Case Study: A Nanobody on a MazG-Like Domain Protein

The target was an NTP pyrophosphohydrolase MazG-like domain-containing protein. Enzymes of this family split nucleoside triphosphates into monophosphates and pyrophosphate. The binder was a nanobody, a single antibody domain that meets its target mainly through three loops, CDR1, CDR2 and CDR3. Every structure and every binding effect described here was calculated, none was measured, and whether any of these designs truly binds is unknown.

Target sequence: MDLKELQEFVDKWIKTIGETDWTRWNYFSRLVEEVGEVGEVLSIKEGHKKHKKPEDFDLEVELGDILFVTSALANKLGYDLNKCFEKVKKKLDSEFGELS

Starting nanobody sequence: QVQLQESGGGSVQPGGSLTLSCAASGYRSSIKAMGWFRQAPGKENEGVAAIDTFAGITTYADSVKGRFTISRDNAKDTVYLRMNSLKPEDTAIYYCASGRGPSLKEIGYAYWGQGTQVTVSS

Predicted structure:
Amino acid sequence: MDLKELQEFVDKWIKTIGETDWTRWNYFSRLVEEVGEVGEVLSIKEGHKKHKKPEDFDLEVELGDILFVTSALANKLGYDLNKCFEKVKKKLDSEFGELS
Amino acid sequence: QVQLQESGGGSVQPGGSLTLSCAASGYRSSIKAMGWFRQAPGKENEGVAAIDTFAGITTYADSVKGRFTISRDNAKDTVYLRMNSLKPEDTAIYYCASGRGPSLKEIGYAYWGQGTQVTVSS
Repeated sequence: MDLKELQEFVDKWIKTIGETDWTRWNYFSRLVEEVGEVGEVLSIKEGHKKHKKPEDFDLEVELGDILFVTSALANKLGYDLNKCFEKVKKKLDSEFGELS
Repeated sequence: QVQLQESGGGSVQPGGSLTLSCAASGYRSSIKAMGWFRQAPGKENEGVAAIDTFAGITTYADSVKGRFTISRDNAKDTVYLRMNSLKPEDTAIYYCASGRGPSLKEIGYAYWGQGTQVTVSS
């Protein structure tokens, strides 16, 4: 699945469940939550935070949720994630030379 | 693998109040939003209220706006539905559900409780 396919999947999923009233600020808040979930899961998996059922937590899923919500925010803003990352790549190439 | 258990149902006179509770346990990523649905005899299941786990974003069916309030206690993974000014047409089995975003549509939810009866009659 590439970034275009990811954004299309997320857009379809959100429309299907009827989550059409969310603002860009709501998706930003959800993104902060997903980042916090990664931190919580890391703490539990590394034994820094006790939990009765550590098997209820899945770091791979939480990282995927960050991609889901980032895609939802990009869709709401009207941004293409491929173009977003190409801007970063162009800056890196300009500063350090092309690696590919 | 989410388990949902409703409680707080019962019988009340018109104009009365009830608070429903839903305790959630299990796979954390499947409890990103929670909602309440109801099914009256002979009717289709109806989304009543829903809440997002972090931002506290709520949505309500028009039929319950101003009378019902959904809230969540994140420390206990419990969702509440405070129902005020109850009417006979609010009589239904109320179901708790969990999913990924607050929605009044059934398709937004993968896990469902067993239901709790609310009866409003004189």

Residues are numbered sequentially along each chain as shown.

In the modelled complex, the nanobody sat mostly on helices of the target that carry many acidic side chains, beside a patch formed by the target's W13, I17 and W22. From CDR1, the binder's R28 formed salt bridges with the target's E37 and E40, and the binder's K32 did so with E34 and E62. In CDR2, the binder's D52 paired with the target's R30 and touched W22, while the binder's I57 lay against W22 and N26. In CDR3, the binder's R100 formed a salt bridge with the target's D65, P102 met W22, and I107 met T16. This design was the first template, and each step below was judged against the template of the moment.

Step 1. The substitution was F54N, in CDR2. Seemingly, the F54N variant's affinity for the target, compared with that of the template, was the same in the predictions. The binder's F54 had rested against the target's E33. N54 kept that contact and added a hydrogen bond to E37, which the binder's K32 now also reached. A polar amide is at home beside acidic residues, which may have offset the loss of the aromatic ring. The template was unchanged.

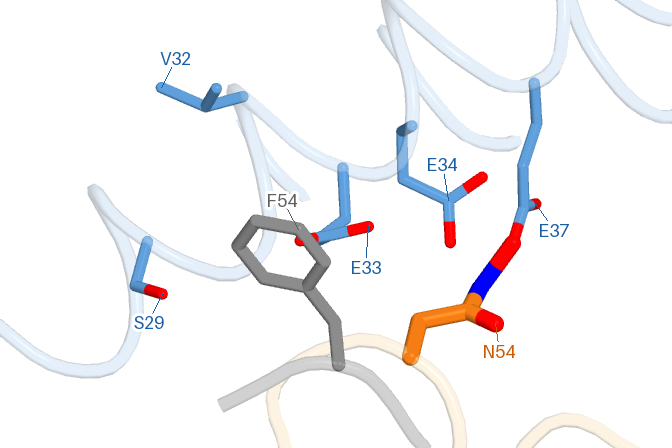
Close-up of F54N, with the old side chain in gray, the new one in orange and the target's residues, among them E33, E34 and E37, in blue. The close-ups each come from a single predicted structure, whose polar contacts are dashed; only those that persist from model to model count as bonds in the text.

Step 2. The substitution was S29E, in CDR1. Once S29E was adopted, the binder was predicted to hold the target far more loosely. The binder's S29 had made only slight contact with the target's V61, E62 and D65. With E29 the model could no longer place the nanobody reliably, so no new contacts can be read. A likely reason is charge: glutamate brings a negative group towards the acidic E62 and D65. The template was unchanged.

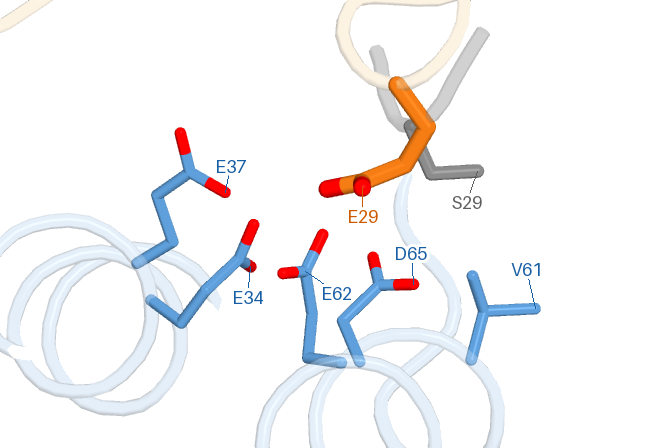
Close-up of S29E, with the target's E34, E37, V61, E62 and D65.

Step 3. The P102R variant, altered in CDR3, was built from the template. Toward the target, it was predicted to be the weaker binder. The binder's P102 had lain against the target's W22. R102 turned instead to E19, touching it and bonding to it through its backbone, and formed a salt bridge with D21. Elsewhere, the binder's Y27, R28 and D52 lost polar bonds to the target's D58, E37 and R30, though K32 gained a salt bridge with E37. The new charge pairing apparently did not repay what was given up. The template was unchanged.

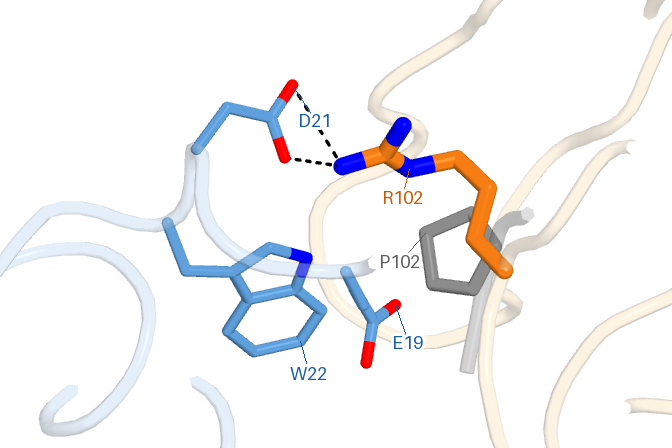
Close-up of P102R, with the target's E19, D21 and W22.

Step 4. The substitution was I107N, late in CDR3. The I107N variant, modelled in complex with the target, was seemingly a weaker binder. The binder's I107 had rested on the target's T16; N107 made only passing contact with T16 and I17. The hydrogen bond from the binder's S103 to the backbone of I17 also disappeared. Asparagine is polar and offers less greasy surface than isoleucine, which probably suited this spot less well. The template was unchanged.

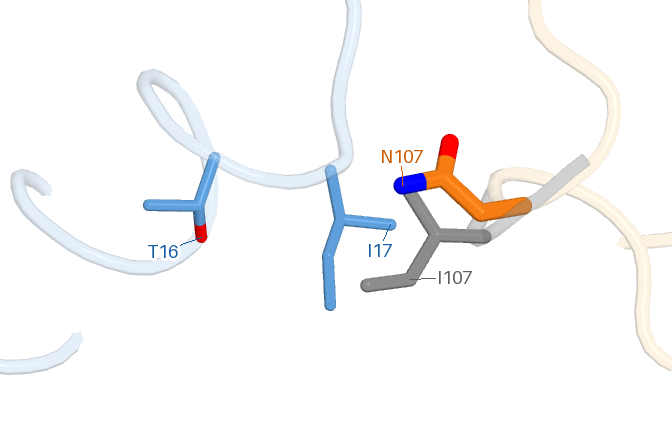
Close-up of I107N, with the target's T16 and I17.

Step 5. The substitution was D52S, in CDR2. Seemingly, the D52S variant's affinity for the target, compared with that of the template, was far lower, as predicted. The binder's D52 had touched the target's W22 and formed a salt bridge with R30. Serine carries no charge and cannot form that bridge, a plausible cause of the fall. The modelled complex became too uncertain to show what S52 did instead. The template was unchanged.

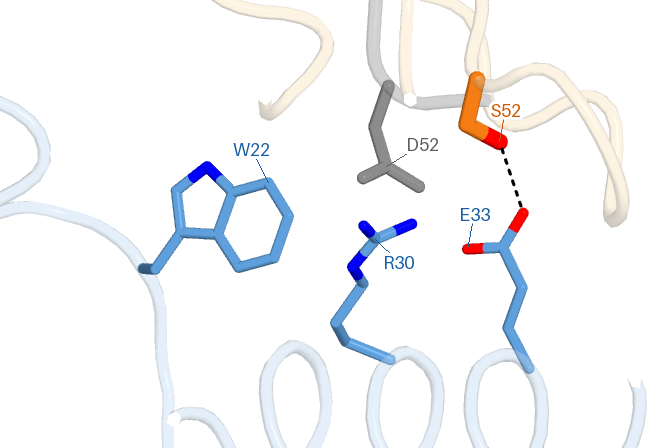
Close-up of D52S, with the target's W22, R30 and E33.

Step 6. The substitution was S29I, at the CDR1 position already tried in step 2. Once S29I was adopted, the binder was predicted to hold the target more loosely. I29 kept only a faint contact with the target's E62. Nearby, the binder's Y27 moved from the target's D58 to F57, and the salt bridge to E37 passed from R28 to K32. A greasy side chain has little to offer acidic neighbors such as E62 and D65, which may explain the result. The template was unchanged.

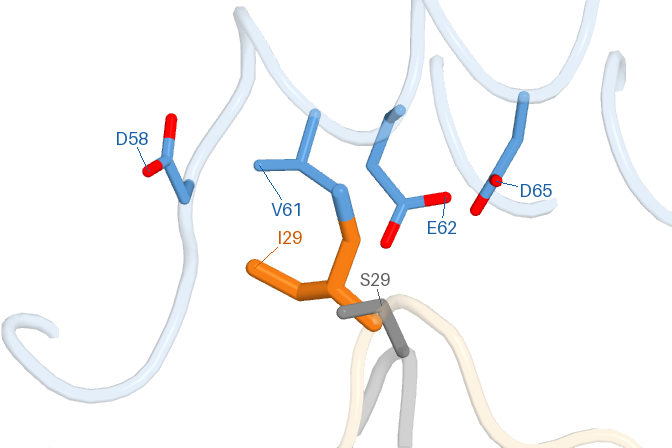
Close-up of S29I, with the target's D58, V61, E62 and D65.

Step 7. The I57S variant, altered in CDR2, was built from the template. Toward the target, it was predicted to be the weaker binder. The binder's I57 had lain against the target's W22 and N26, whereas S57 held no lasting contact. The binder's D52 also left W22, S103 lost its hydrogen bond to I17, and I107 left T16; K32 gained a salt bridge with E37. Serine, small and polar, probably could not replace isoleucine's hydrophobic surface beside the tryptophan. The template was unchanged.

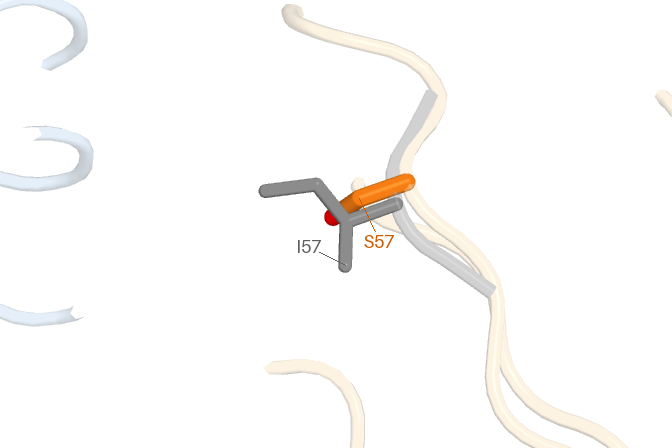
Close-up of I57S, with the old binder laid onto the new pose; no target residue is close enough to be drawn.

Step 8. The substitution was K32L, in CDR1. The K32L variant, modelled in complex with the target, was seemingly a far weaker binder. The binder's K32 had formed salt bridges with the target's E34 and E62. Leucine is of similar bulk but uncharged, so it could answer neither acid, and this is the likeliest reason for the drop. No dependable placement of L32 emerged from the model. The template was unchanged.

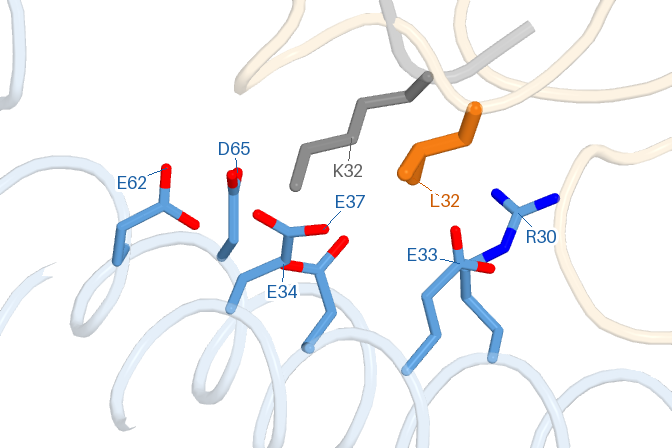
Close-up of K32L, with the target's R30, E33, E34, E37, E62 and D65.

Step 9. The substitution was G26N, at the start of CDR1. Seemingly, the G26N variant's affinity for the target, compared with that of the template, was lower, as predicted. The binder's G26 had only grazed the target's D56, and the position of N26 could not be modelled with confidence. So slight a contact does not explain the loss. The template was unchanged.

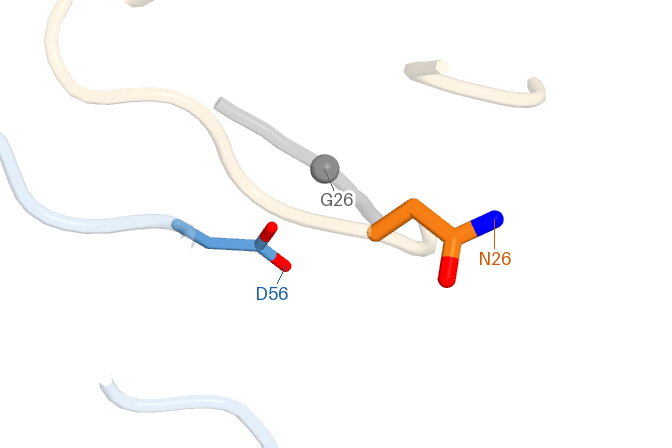
Close-up of G26N, with the target's D56.

Step 10. The substitution was G101S, in CDR3. Once G101S was adopted, the binder was predicted to hold the target as before. The binder's G101 had lightly met the target's I17 and E19. S101 touched E19 more firmly and formed a hydrogen bond with it, and the binder's I107 reached I17. Serine is still a small side chain, so it perhaps added too little surface to matter. The template was unchanged.

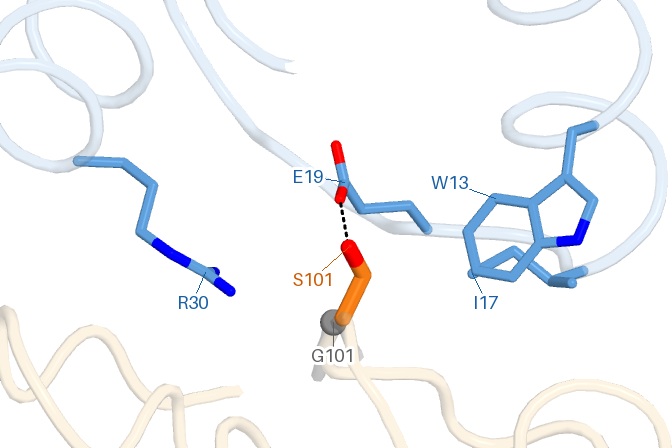
Close-up of G101S, with the target's W13, I17, E19 and R30.

Step 11. The I107V variant, altered at the CDR3 position of step 4, was built from the template. Toward the target, it was predicted to be neither stronger nor weaker. V107 kept the contact of I107 with the target's T16 and added one with I17. Valine is slightly smaller than isoleucine but equally hydrophobic, which fits the unchanged result. The template was unchanged.

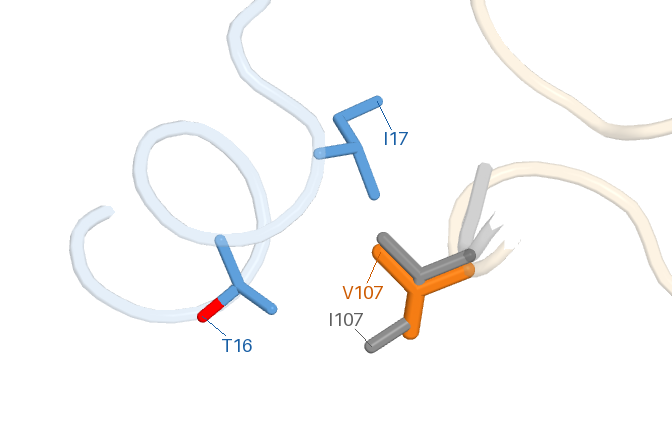
Close-up of I107V, with the target's T16 and I17.

Step 12. The substitution was T53K, in CDR2. The T53K variant, modelled in complex with the target, was seemingly no different as a binder. The binder's T53 had no lasting contact with the target, while K53 formed a salt bridge with E37. That glutamate was already paired with the binder's R28 in the template, so a further positive charge may have added little. The template was unchanged.

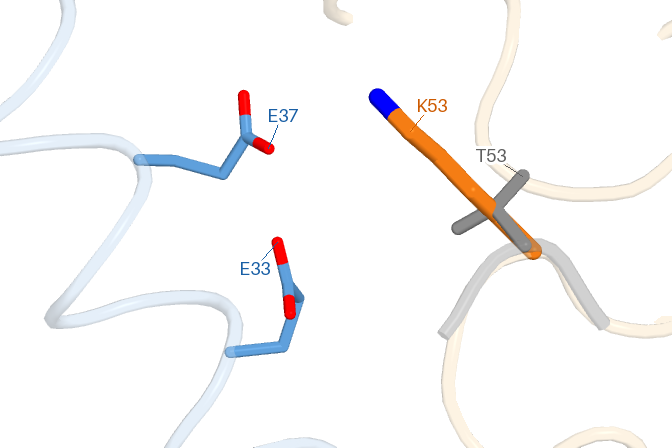
Close-up of T53K, with the target's E33 and E37.

Step 13. The substitution was G101F, at the CDR3 position of step 10. Seemingly, the G101F variant's affinity for the target, compared with that of the template, was higher, as predicted. Where G101 had only brushed the target's I17 and E19, F101 lay against W13, I17, W22, Y27, R30 and F68. The binder's K32 also touched E34 and gained a salt bridge with E37. A large aromatic ring suits a patch so rich in aromatic and greasy side chains, the probable source of the gain. F101 was carried forward in the template.

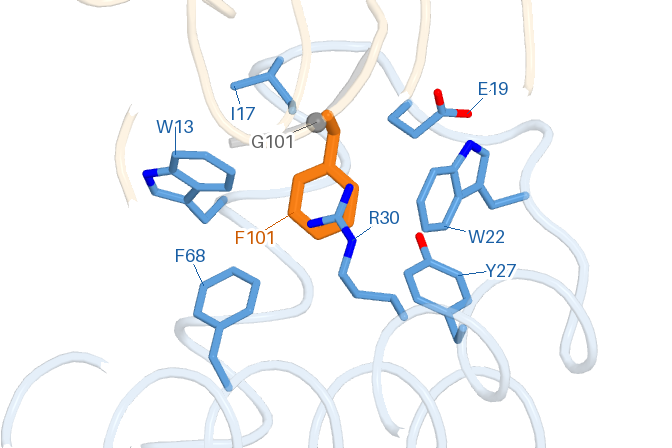
Close-up of G101F, with the target's W13, I17, E19, W22, Y27, R30 and F68.

Step 14. The substitution was S103Y, in CDR3. Once S103Y was adopted, the binder was predicted to hold the target far more loosely. The binder's S103 had formed a hydrogen bond to the backbone of the target's I17. Y103 gave that up and lay against G18 and E19, while the binder's K32 lost its contact with E34. Tyrosine is much bulkier than serine and may have been hard to accommodate, though the contacts alone do not account for so large a fall. The template, with F101, was unchanged.

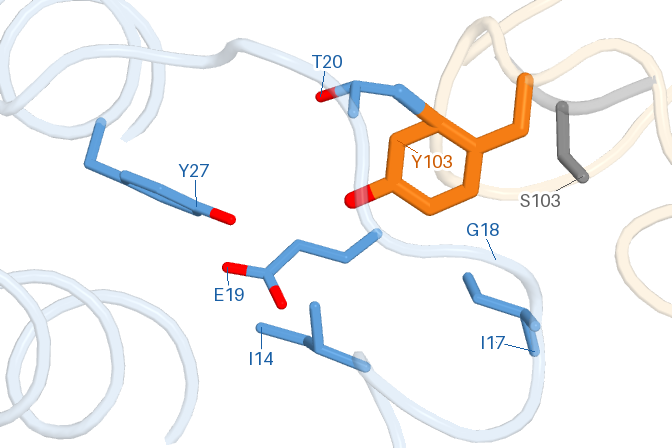
Close-up of S103Y, with the target's I14, I17, G18, E19, T20 and Y27.

Step 15. The S103A variant, altered at the same CDR3 position, was built from the template. Toward the target, it was predicted to be the stronger binder. A103 also lost the hydrogen bond to I17, but it rested against I17, G18 and E19, and the binder's K105 now touched I17. Against this, the binder's S29 lost a hydrogen bond to E62, and F101 left R30. Alanine is small and nonpolar, which probably suits close contact with I17. A103 joined F101 in the template.

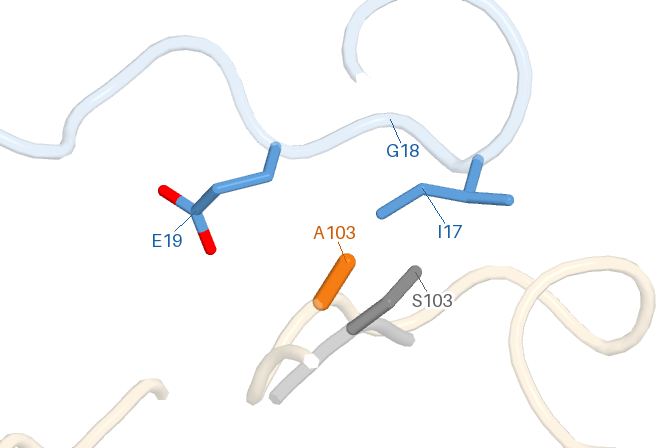
Close-up of S103A, with the target's I17, G18 and E19.

Step 16. The substitution was D52E, at the CDR2 position of step 5. The D52E variant, modelled in complex with the target, was seemingly no different as a binder. E52 kept the contact with the target's W22 and the salt bridge with R30, and, like D52, it stood near the like-charged E33. Both side chains are acids, which fits the even result. The template was unchanged.

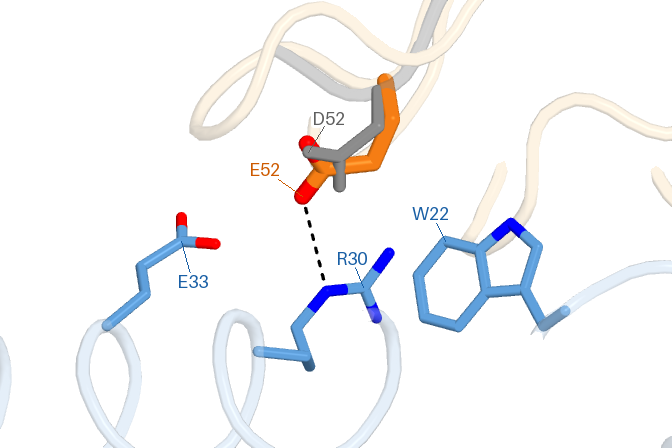
Close-up of D52E, with the target's W22, R30 and E33.

Step 17. Three substitutions were made together: S29K in CDR1, and D52E and A55G in CDR2. Seemingly, the triple variant's affinity for the target, compared with that of the template, was higher, as predicted. K29 formed salt bridges with the target's E34, E37, E62 and D65 and touched V61, where S29 had made only slight contact. E52 behaved as D52 had, and G55 lost a faint contact with the target's S29. The binder's R28 lost a backbone bond to D56, and I107 left I17. Lysine's positive charge suits these acids, but neither S29K nor A55G was tried alone, so the gain cannot be assigned to one change. All three were carried forward.

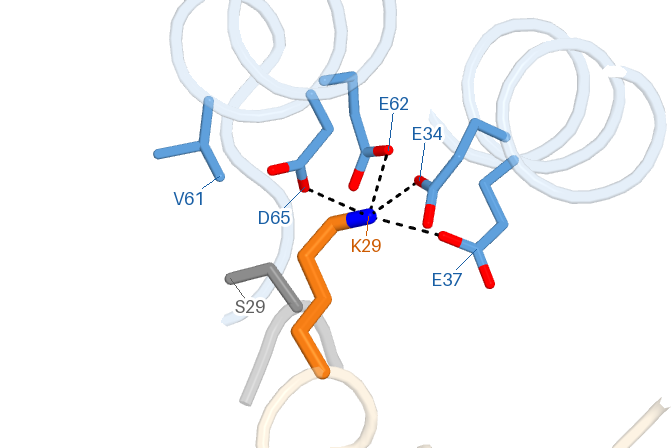
Close-up of S29K, with the target's E34, E37, V61, E62 and D65.

The best design overall was therefore the one from step 17, carrying S29K, D52E, A55G, G101F and S103A. It was predicted to bind far more strongly than the starting nanobody.

Final nanobody sequence: QVQLQESGGGSVQPGGSLTLSCAASGYRKSIKAMGWFRQAPGKENEGVAAIETFGGITTYADSVKGRFTISRDNAKDTVYLRMNSLKPEDTAIYYCASGRFPALKEIGYAYWGQGTQVTVSS

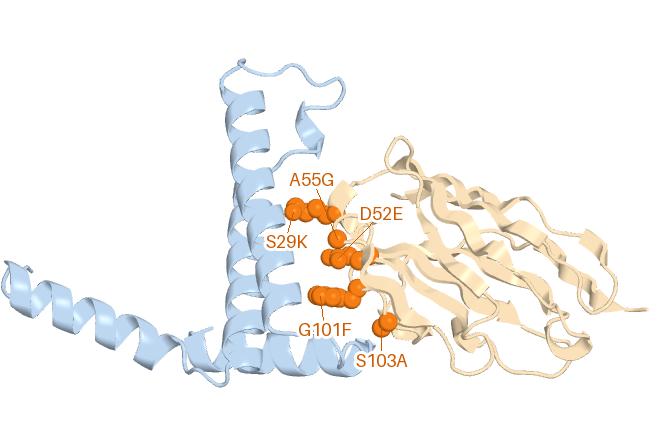
The whole final complex, with the target in pale blue, the binder in pale orange and the side chains that differ from the start as orange spheres.

What the predictions favor on this target is a binder that matches two neighboring surfaces. The first is acidic, built around the target's E33, E34, E37, E62 and D65. Here the binder's position 32 needs a positive charge, since leucine cost a great deal. Position 29 appears to want one too: glutamate and isoleucine both did worse than serine, and lysine came with a gain, though only alongside two other changes. Position 52 faces the target's R30 and calls for an acid; aspartate and glutamate served equally, and serine did not serve.

The second surface is greasy and aromatic, formed by the target's W13, I17, W22 and F68. The predictions favor a large aromatic side chain at position 101, where serine brought no gain, and hydrophobic ones at positions 57 and 107, where valine matched isoleucine at 107. Position 103 favors a small side chain: alanine improved on serine even without its hydrogen bond, and tyrosine was costly. Proline at 102 was better kept than exchanged for arginine.

Positions 53 and 54 tolerated the changes tried, and glycine at 26 was better left alone, for reasons the contacts do not show. Above all, the predictions advise against adding negative charge beside the target's acids, removing the charges that pair with them or with R30, and placing small polar side chains where the binder meets W22 or T16. A new salt bridge or hydrogen bond was no guarantee of a gain.